Q: The target is a beta-lactamase from Hydrogenimonas: MEEKQYTLDEAIELYENEKYEESLKALKQHKKNAEAQYYLGMIYYEGFGVEKDIETAKYWFKRASRQGSLDGEYMLLCCEGNTTSCCKA

The starting minibinder is: STPAEREERAYLISLAEHMAIELRRMEQSFERNKGKMSGKERKRERRRIARFRRNLQGFLDAIAQ

Computed backbone of the complex, before any changes:
């Protein structure tokens, strides 16, 4: 069975509608996009639809940060525990 | 507070300032370009700006405590 193709906008809308397992699948189709990388990080950071995995979250936030994502840089700090009261956004 | 704590707080404030500058840039760029954007492009950019604003507000709230 061929896998459904999602636009980036659809992948983010799935996330915003709390359809996290489907959102994860959709976001993985956009792995090079900094915005998708941020949302991938959030999924693993919070454990949305997957087991919480801070190391995987750090990986995705770091990739987003390397592409200039300032909120990715902020979330990477949250993963490192430097600001444990970080907003979950 | 210790010197290390003051240095970390200064870094966090600087990052927040950079985020605020970027937010203003995003908002200004959107206002300049929205007439040339498709409806889908406008919706995506509004969503991106809203997310960024929420993150910055949460970060500022965390710094303030």
């Amino acid at each position: 069975m061929e896998e459904k193709q999602y636009t980036l906008d659809e992948a983010i809308e799935l996330y915003e509608n709390e359809k996290y397992e489907e959102s994860l699948k959709a976001l993985k189709q956009h792995k090079k996009n900094a915005e998708a990388q941020y949302y991938l990080g959030m999924i693993y950071y919070e454990g949305f639809g997957v087991e919480k995995d801070i190391e995987t979250a750090k990986y995705w936030f770091k990739r987003a940060s390397r592409q200039g994502s300032l909120d990715g840089e902020y979330m990477l700090l949250c993963c490192e525990g430097n600001t444990t009261s970080c907003c979950k956004a | 507070s210790t010197p290390a704590e003051r240095e970390e707080r200064a870094y966090l404030i600087s990052l927040a300032e950079h985020m605020a500058i970027e937010l203003r840039r995003m908002e200004q760029s959107f206002e300049r370009n929205k007439g040339k954007m498709s409806g889908k492009e406008r919706k995506r950019e509004r969503r991106r700006i809203a997310r960024f604003r929420r993150n910055l507000q949460g970060f500022l709230d965390a710094i303030a405590q």

A: Every structure and binding outcome here is a prediction from modeled complexes, with nothing measured.

Q: What does K43Q/F52L/N55S in the binder's second helix do?

A: The predicted effect is negative. N55 hydrogen-bonds to the target's Y38 and D71, whereas the shorter serine only touches target Y74. F52 lies against target L70 and D71, and leucine keeps just L70. Position 43 has no steady contact either way. Losing the hold on D71 may matter, but the replacements aren't tested separately.

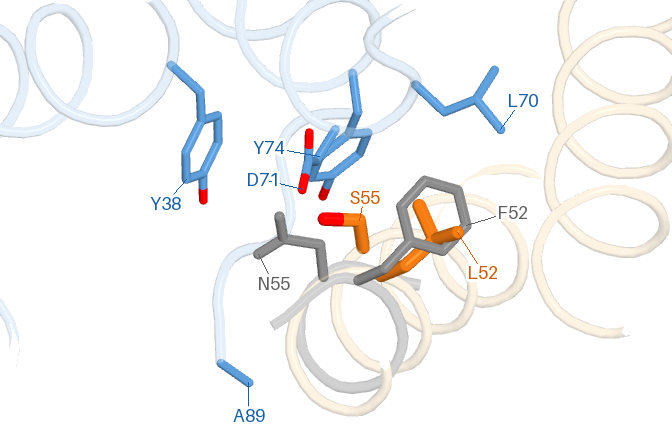
N55S and F52L near target Y38, L70, D71 and Y74, with old side chains gray, new ones orange and target residues blue. Here and below, any dashes link polar atoms that lie close in one sampled model; only those that persist from model to model count as bonds in the text.

Q: And L15Y, in the first helix?

A: It is predicted to be strongly deleterious. Leucine nestles against the target's E73 and Y74, and with tyrosine the binder has no reliable placement. The larger ring probably doesn't fit.

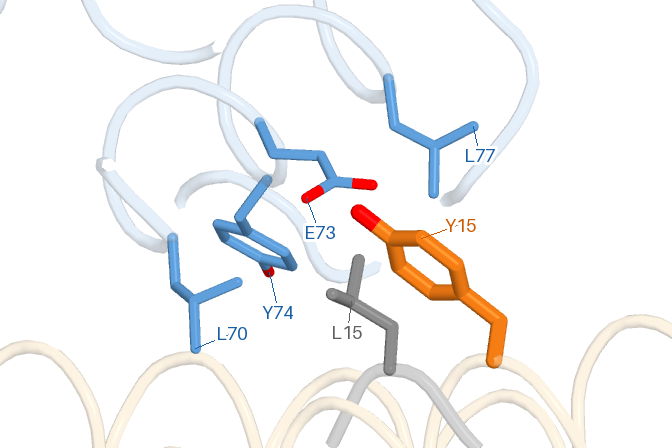
L15Y beside target L70, E73, Y74 and L77.

Q: How does Y11Q fare, one turn earlier?

A: Its predicted effect is negative. Tyrosine hydrogen-bonds to target E73 and rests on target L77, while glutamine finds no steady partner here. The ring and hydroxyl apparently suit this pairing of a nonpolar and an acidic residue.

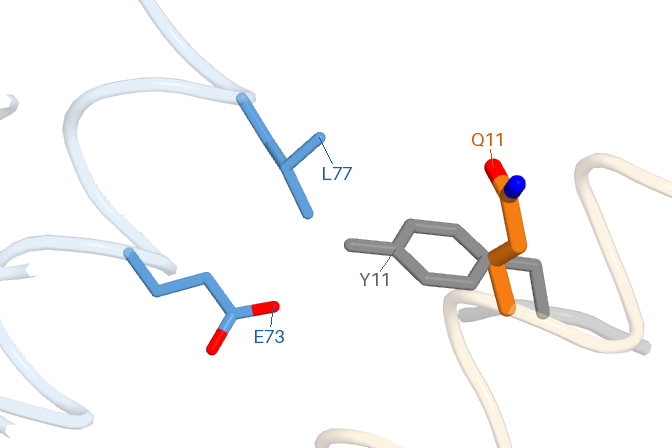
Y11Q with target E73 and L77.

Q: What about R48A, in the second helix?

A: This replacement is predicted to be deleterious. Arginine lies against the target's E35, and the alanine variant cannot be docked with confidence. A long, positive side chain near that acid may help orient the helix.

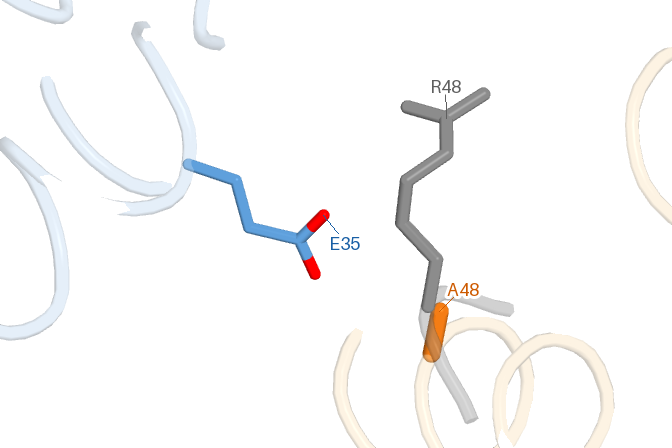
R48A next to target E35.

Q: What happens with F52W?

A: The predicted effect is strongly negative. Phenylalanine covers target L70 and D71, but tryptophan yields no dependable complex. Its larger ring may be hard to accommodate in this version of the binder.

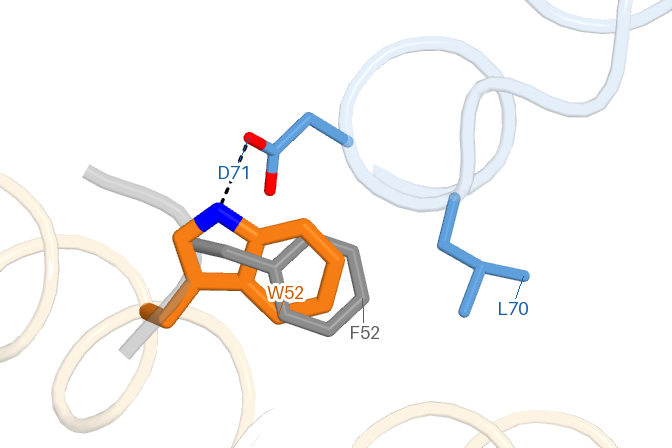
F52W with target L70 and D71.

Q: And its neighbor, R51W?

A: That is also predicted to be strongly deleterious. Arginine forms salt bridges with the target's E35 and D71 and leans on its Y38 and Y39. Tryptophan leaves the binding arrangement uncertain, perhaps because it adds rigid bulk while removing the charge.

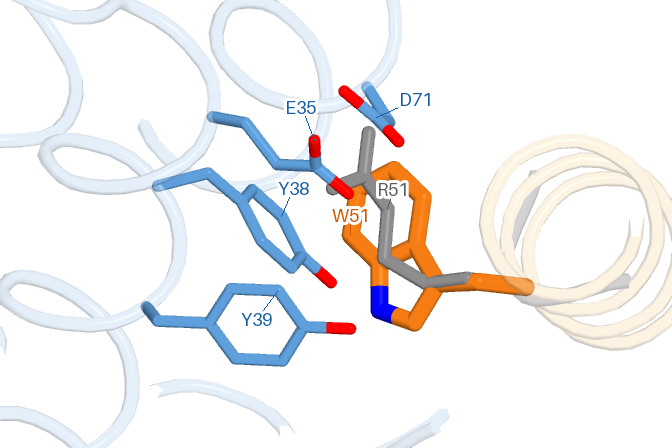
R51W laid onto the earlier design's pose, among target E35, Y38, Y39 and D71.

Q: What comes of L15F/H18E/F52Y?

A: The prediction is negative, with no trustworthy placement. Beforehand, L15 meets target E73 and Y74, H18 grazes target L70, and F52 covers target L70 and D71. Added bulk or a new acid near an acidic surface could be responsible.

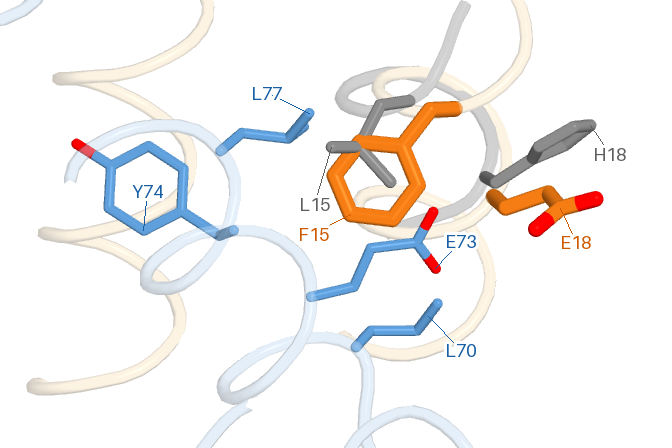
L15F and H18E near target L70, E73, Y74 and L77.

Q: How about E8L/H18L/R54L?

A: Together they are predicted to be deleterious. In the first helix, leucine 18 meets target L70 more fully than histidine does, and position 8 still only brushes target N82. Position 54, in the second, has no steady contact before or after. These contacts don't explain the decline.

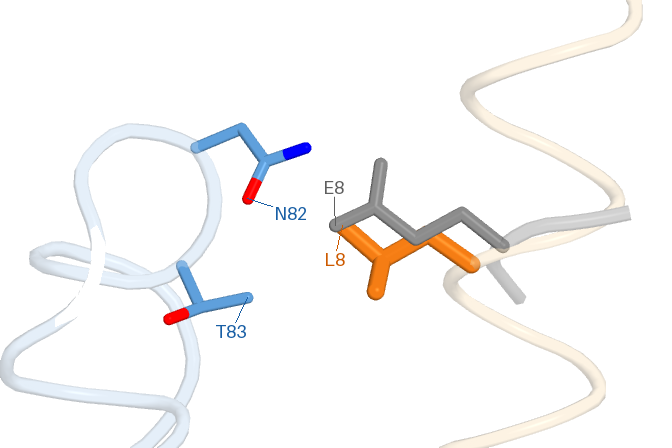
E8L beside target N82 and T83.

Q: What does R44K do in the second helix?

A: It has a negative predicted effect. Lysine still touches target D9 but loses arginine's salt bridge to it, and a new bridge from binder R48 to target E35 doesn't compensate. Arginine's reach and broad charged tip seem to count beyond charge alone.

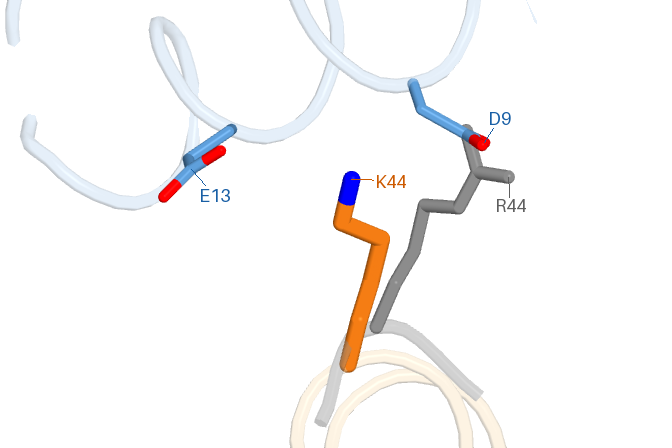
R44K near target D9 and E13, with the old binder laid onto the new pose.

Q: And M19I, in the first helix?

A: The predicted effect is strongly negative. Methionine spans the target's L70, D71 and Y74, while isoleucine gives no convincing complex. A flexible, unbranched chain probably settles where a branched one cannot.

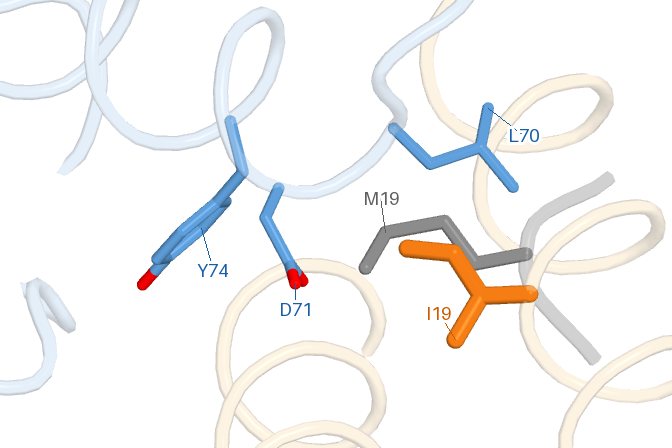
M19I with target L70, D71 and Y74.

Q: How does the round with L15I/R51T/F52K go?

A: It is predicted to be deleterious, so the starting sequence remains the working design. I15 keeps target E73 but loses Y74, and T51 retains only target Y38, giving up both salt bridges. K52 gains a bridge to target D71 but leaves L70. The binder shifts, its Y11 and E22 slipping off target L77 and L70. New charge pairing apparently cannot offset these losses.

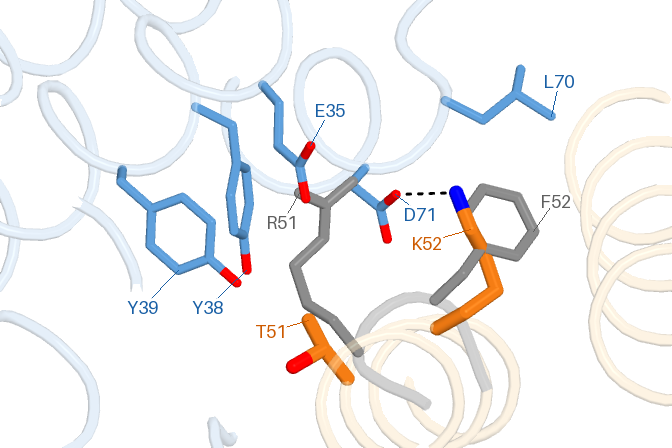
R51T and F52K among target E35, Y38, Y39, L70 and D71.

Q: What about H18R, in the first helix?

A: The predicted effect is strongly positive, and R18 enters the working design. Where histidine only skims target L70, arginine lies against it and forms a salt bridge with target E73. A long chain with a positive tip plausibly serves both neighbors, although binder N55 loses its packing against target D71.

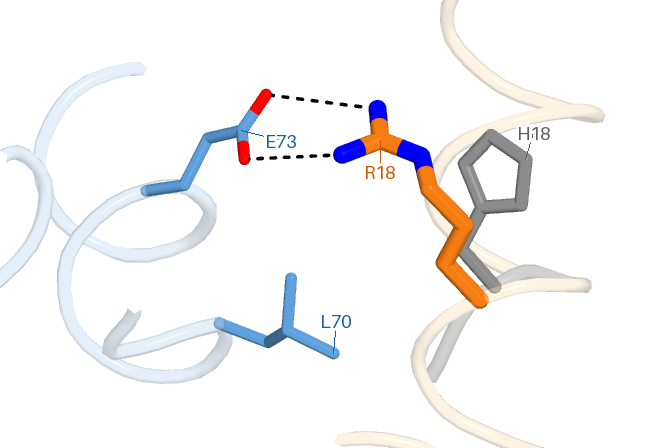
H18R beside target L70 and E73.

Q: And F59A, late in the second helix?

A: It is predicted to be beneficial and is carried forward. Phenylalanine touches target Y74 and S85. Alanine keeps the Y74 contact, and the backbone of binder G58 gains a hydrogen bond to that tyrosine. The small side chain may let the helix approach more closely.

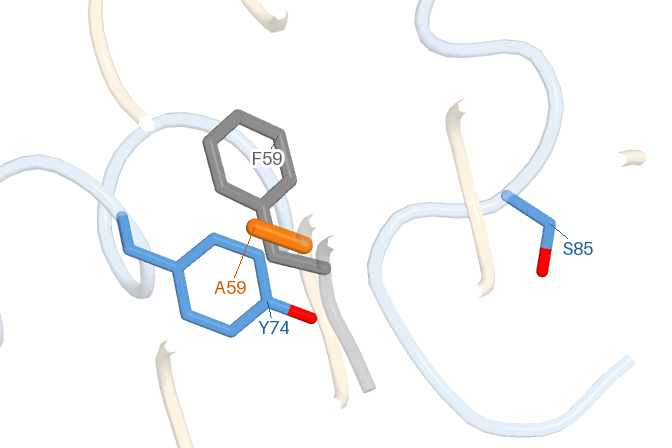
F59A with target Y74 and S85.

Q: What does R44W/R47M/F52W do to that design?

A: The predicted effect is negative, so none is kept. Both arginines lose salt bridges to target D9. W44 still touches D9 and hydrogen-bonds to target E13, while M47 rests on target E13 and E16. W52 fits this time, keeping phenylalanine's contacts and hydrogen-bonding to target D71. Removing two positive charges from beside this acidic patch may outweigh the gains.

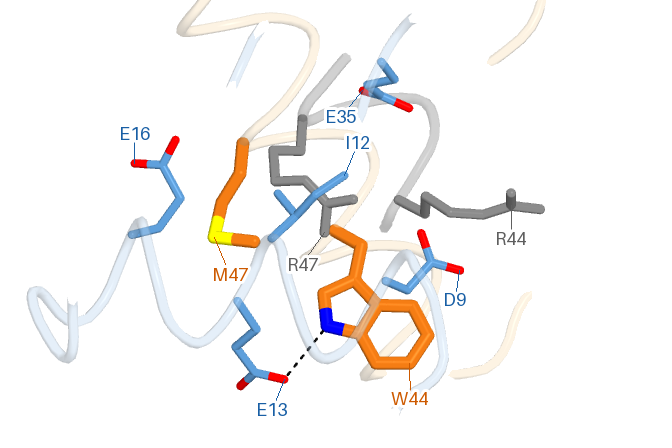
R47M and R44W near target D9, I12, E13, E16 and E35.

Q: How does A59M fare?

A: It is predicted to be strongly deleterious, and alanine stays. Methionine also touches target Y74, but binder M19 loses that tyrosine, R48 comes off target E35, and N55 loses its hydrogen bond to target Y38. The longer chain seems to disturb how both helices sit.

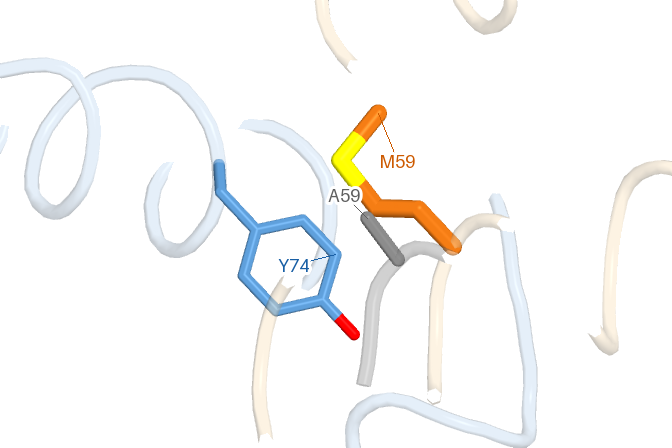
A59M beside target Y74.

Q: And E8H/Y11Q/R51V?

A: The predicted effect is positive, and all three join the working design. Position 8 trades target T83 for L77 and G81. Q11 touches target L77 without tyrosine's hydrogen bond to E73, and V51 keeps only target Y38, losing both salt bridges. Binder M19 and G58 also lose contacts with target Y74. The new packing at H8 may help, but no replacement can be credited individually, and the contacts don't fully explain the gain. Y11Q alone is unfavorable in the starting design, so context may matter.

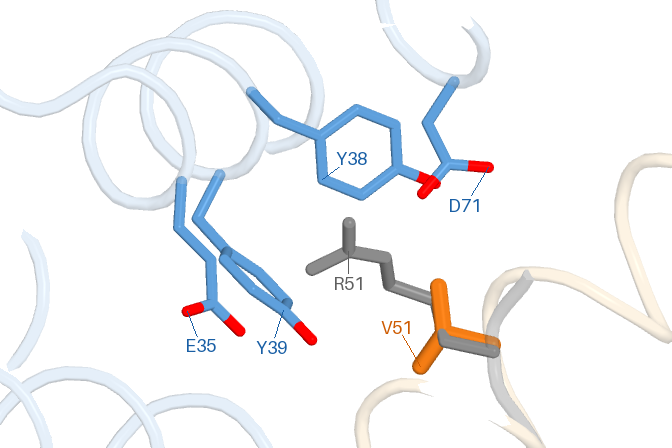
R51V among target E35, Y38, Y39 and D71.

Q: Which design ranks best overall?

A: The one carrying E8H/Y11Q/H18R/R51V/F59A, predicted to be far better than the start: STPAEREHRAQLISLAERMAIELRRMEQSFERNKGKMSGKERKRERRRIAVFRRNLQGALDAIAQ

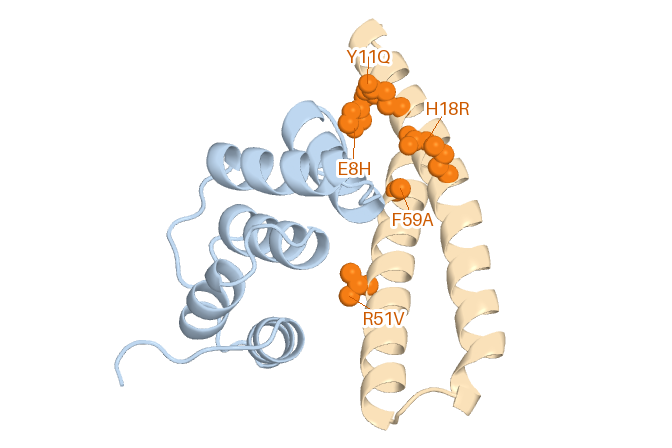
The final complex, with the target pale blue, the binder pale orange and side chains that differ from the start as orange spheres.

Q: What does this target want from a binder?

A: The predictions favor close packing over the target's L70, Y74 and L77, with arginines facing the surrounding acids. On the binder, that means leucine at 15, flexible methionine at 19, phenylalanine at 52 and small alanine at 59, with N55 hydrogen-bonding to target Y38 and D71. Binder R18 pairs with target E73, R44 with D9, and R47 and R48 with E35. The binder's H8, Q11 and V51 are supported only as a set.

The predictions disfavor aromatic rings at binder position 15, isoleucine at 19, tryptophan at 51 or 52, large side chains at 59, and giving up arginine at 44 or 48.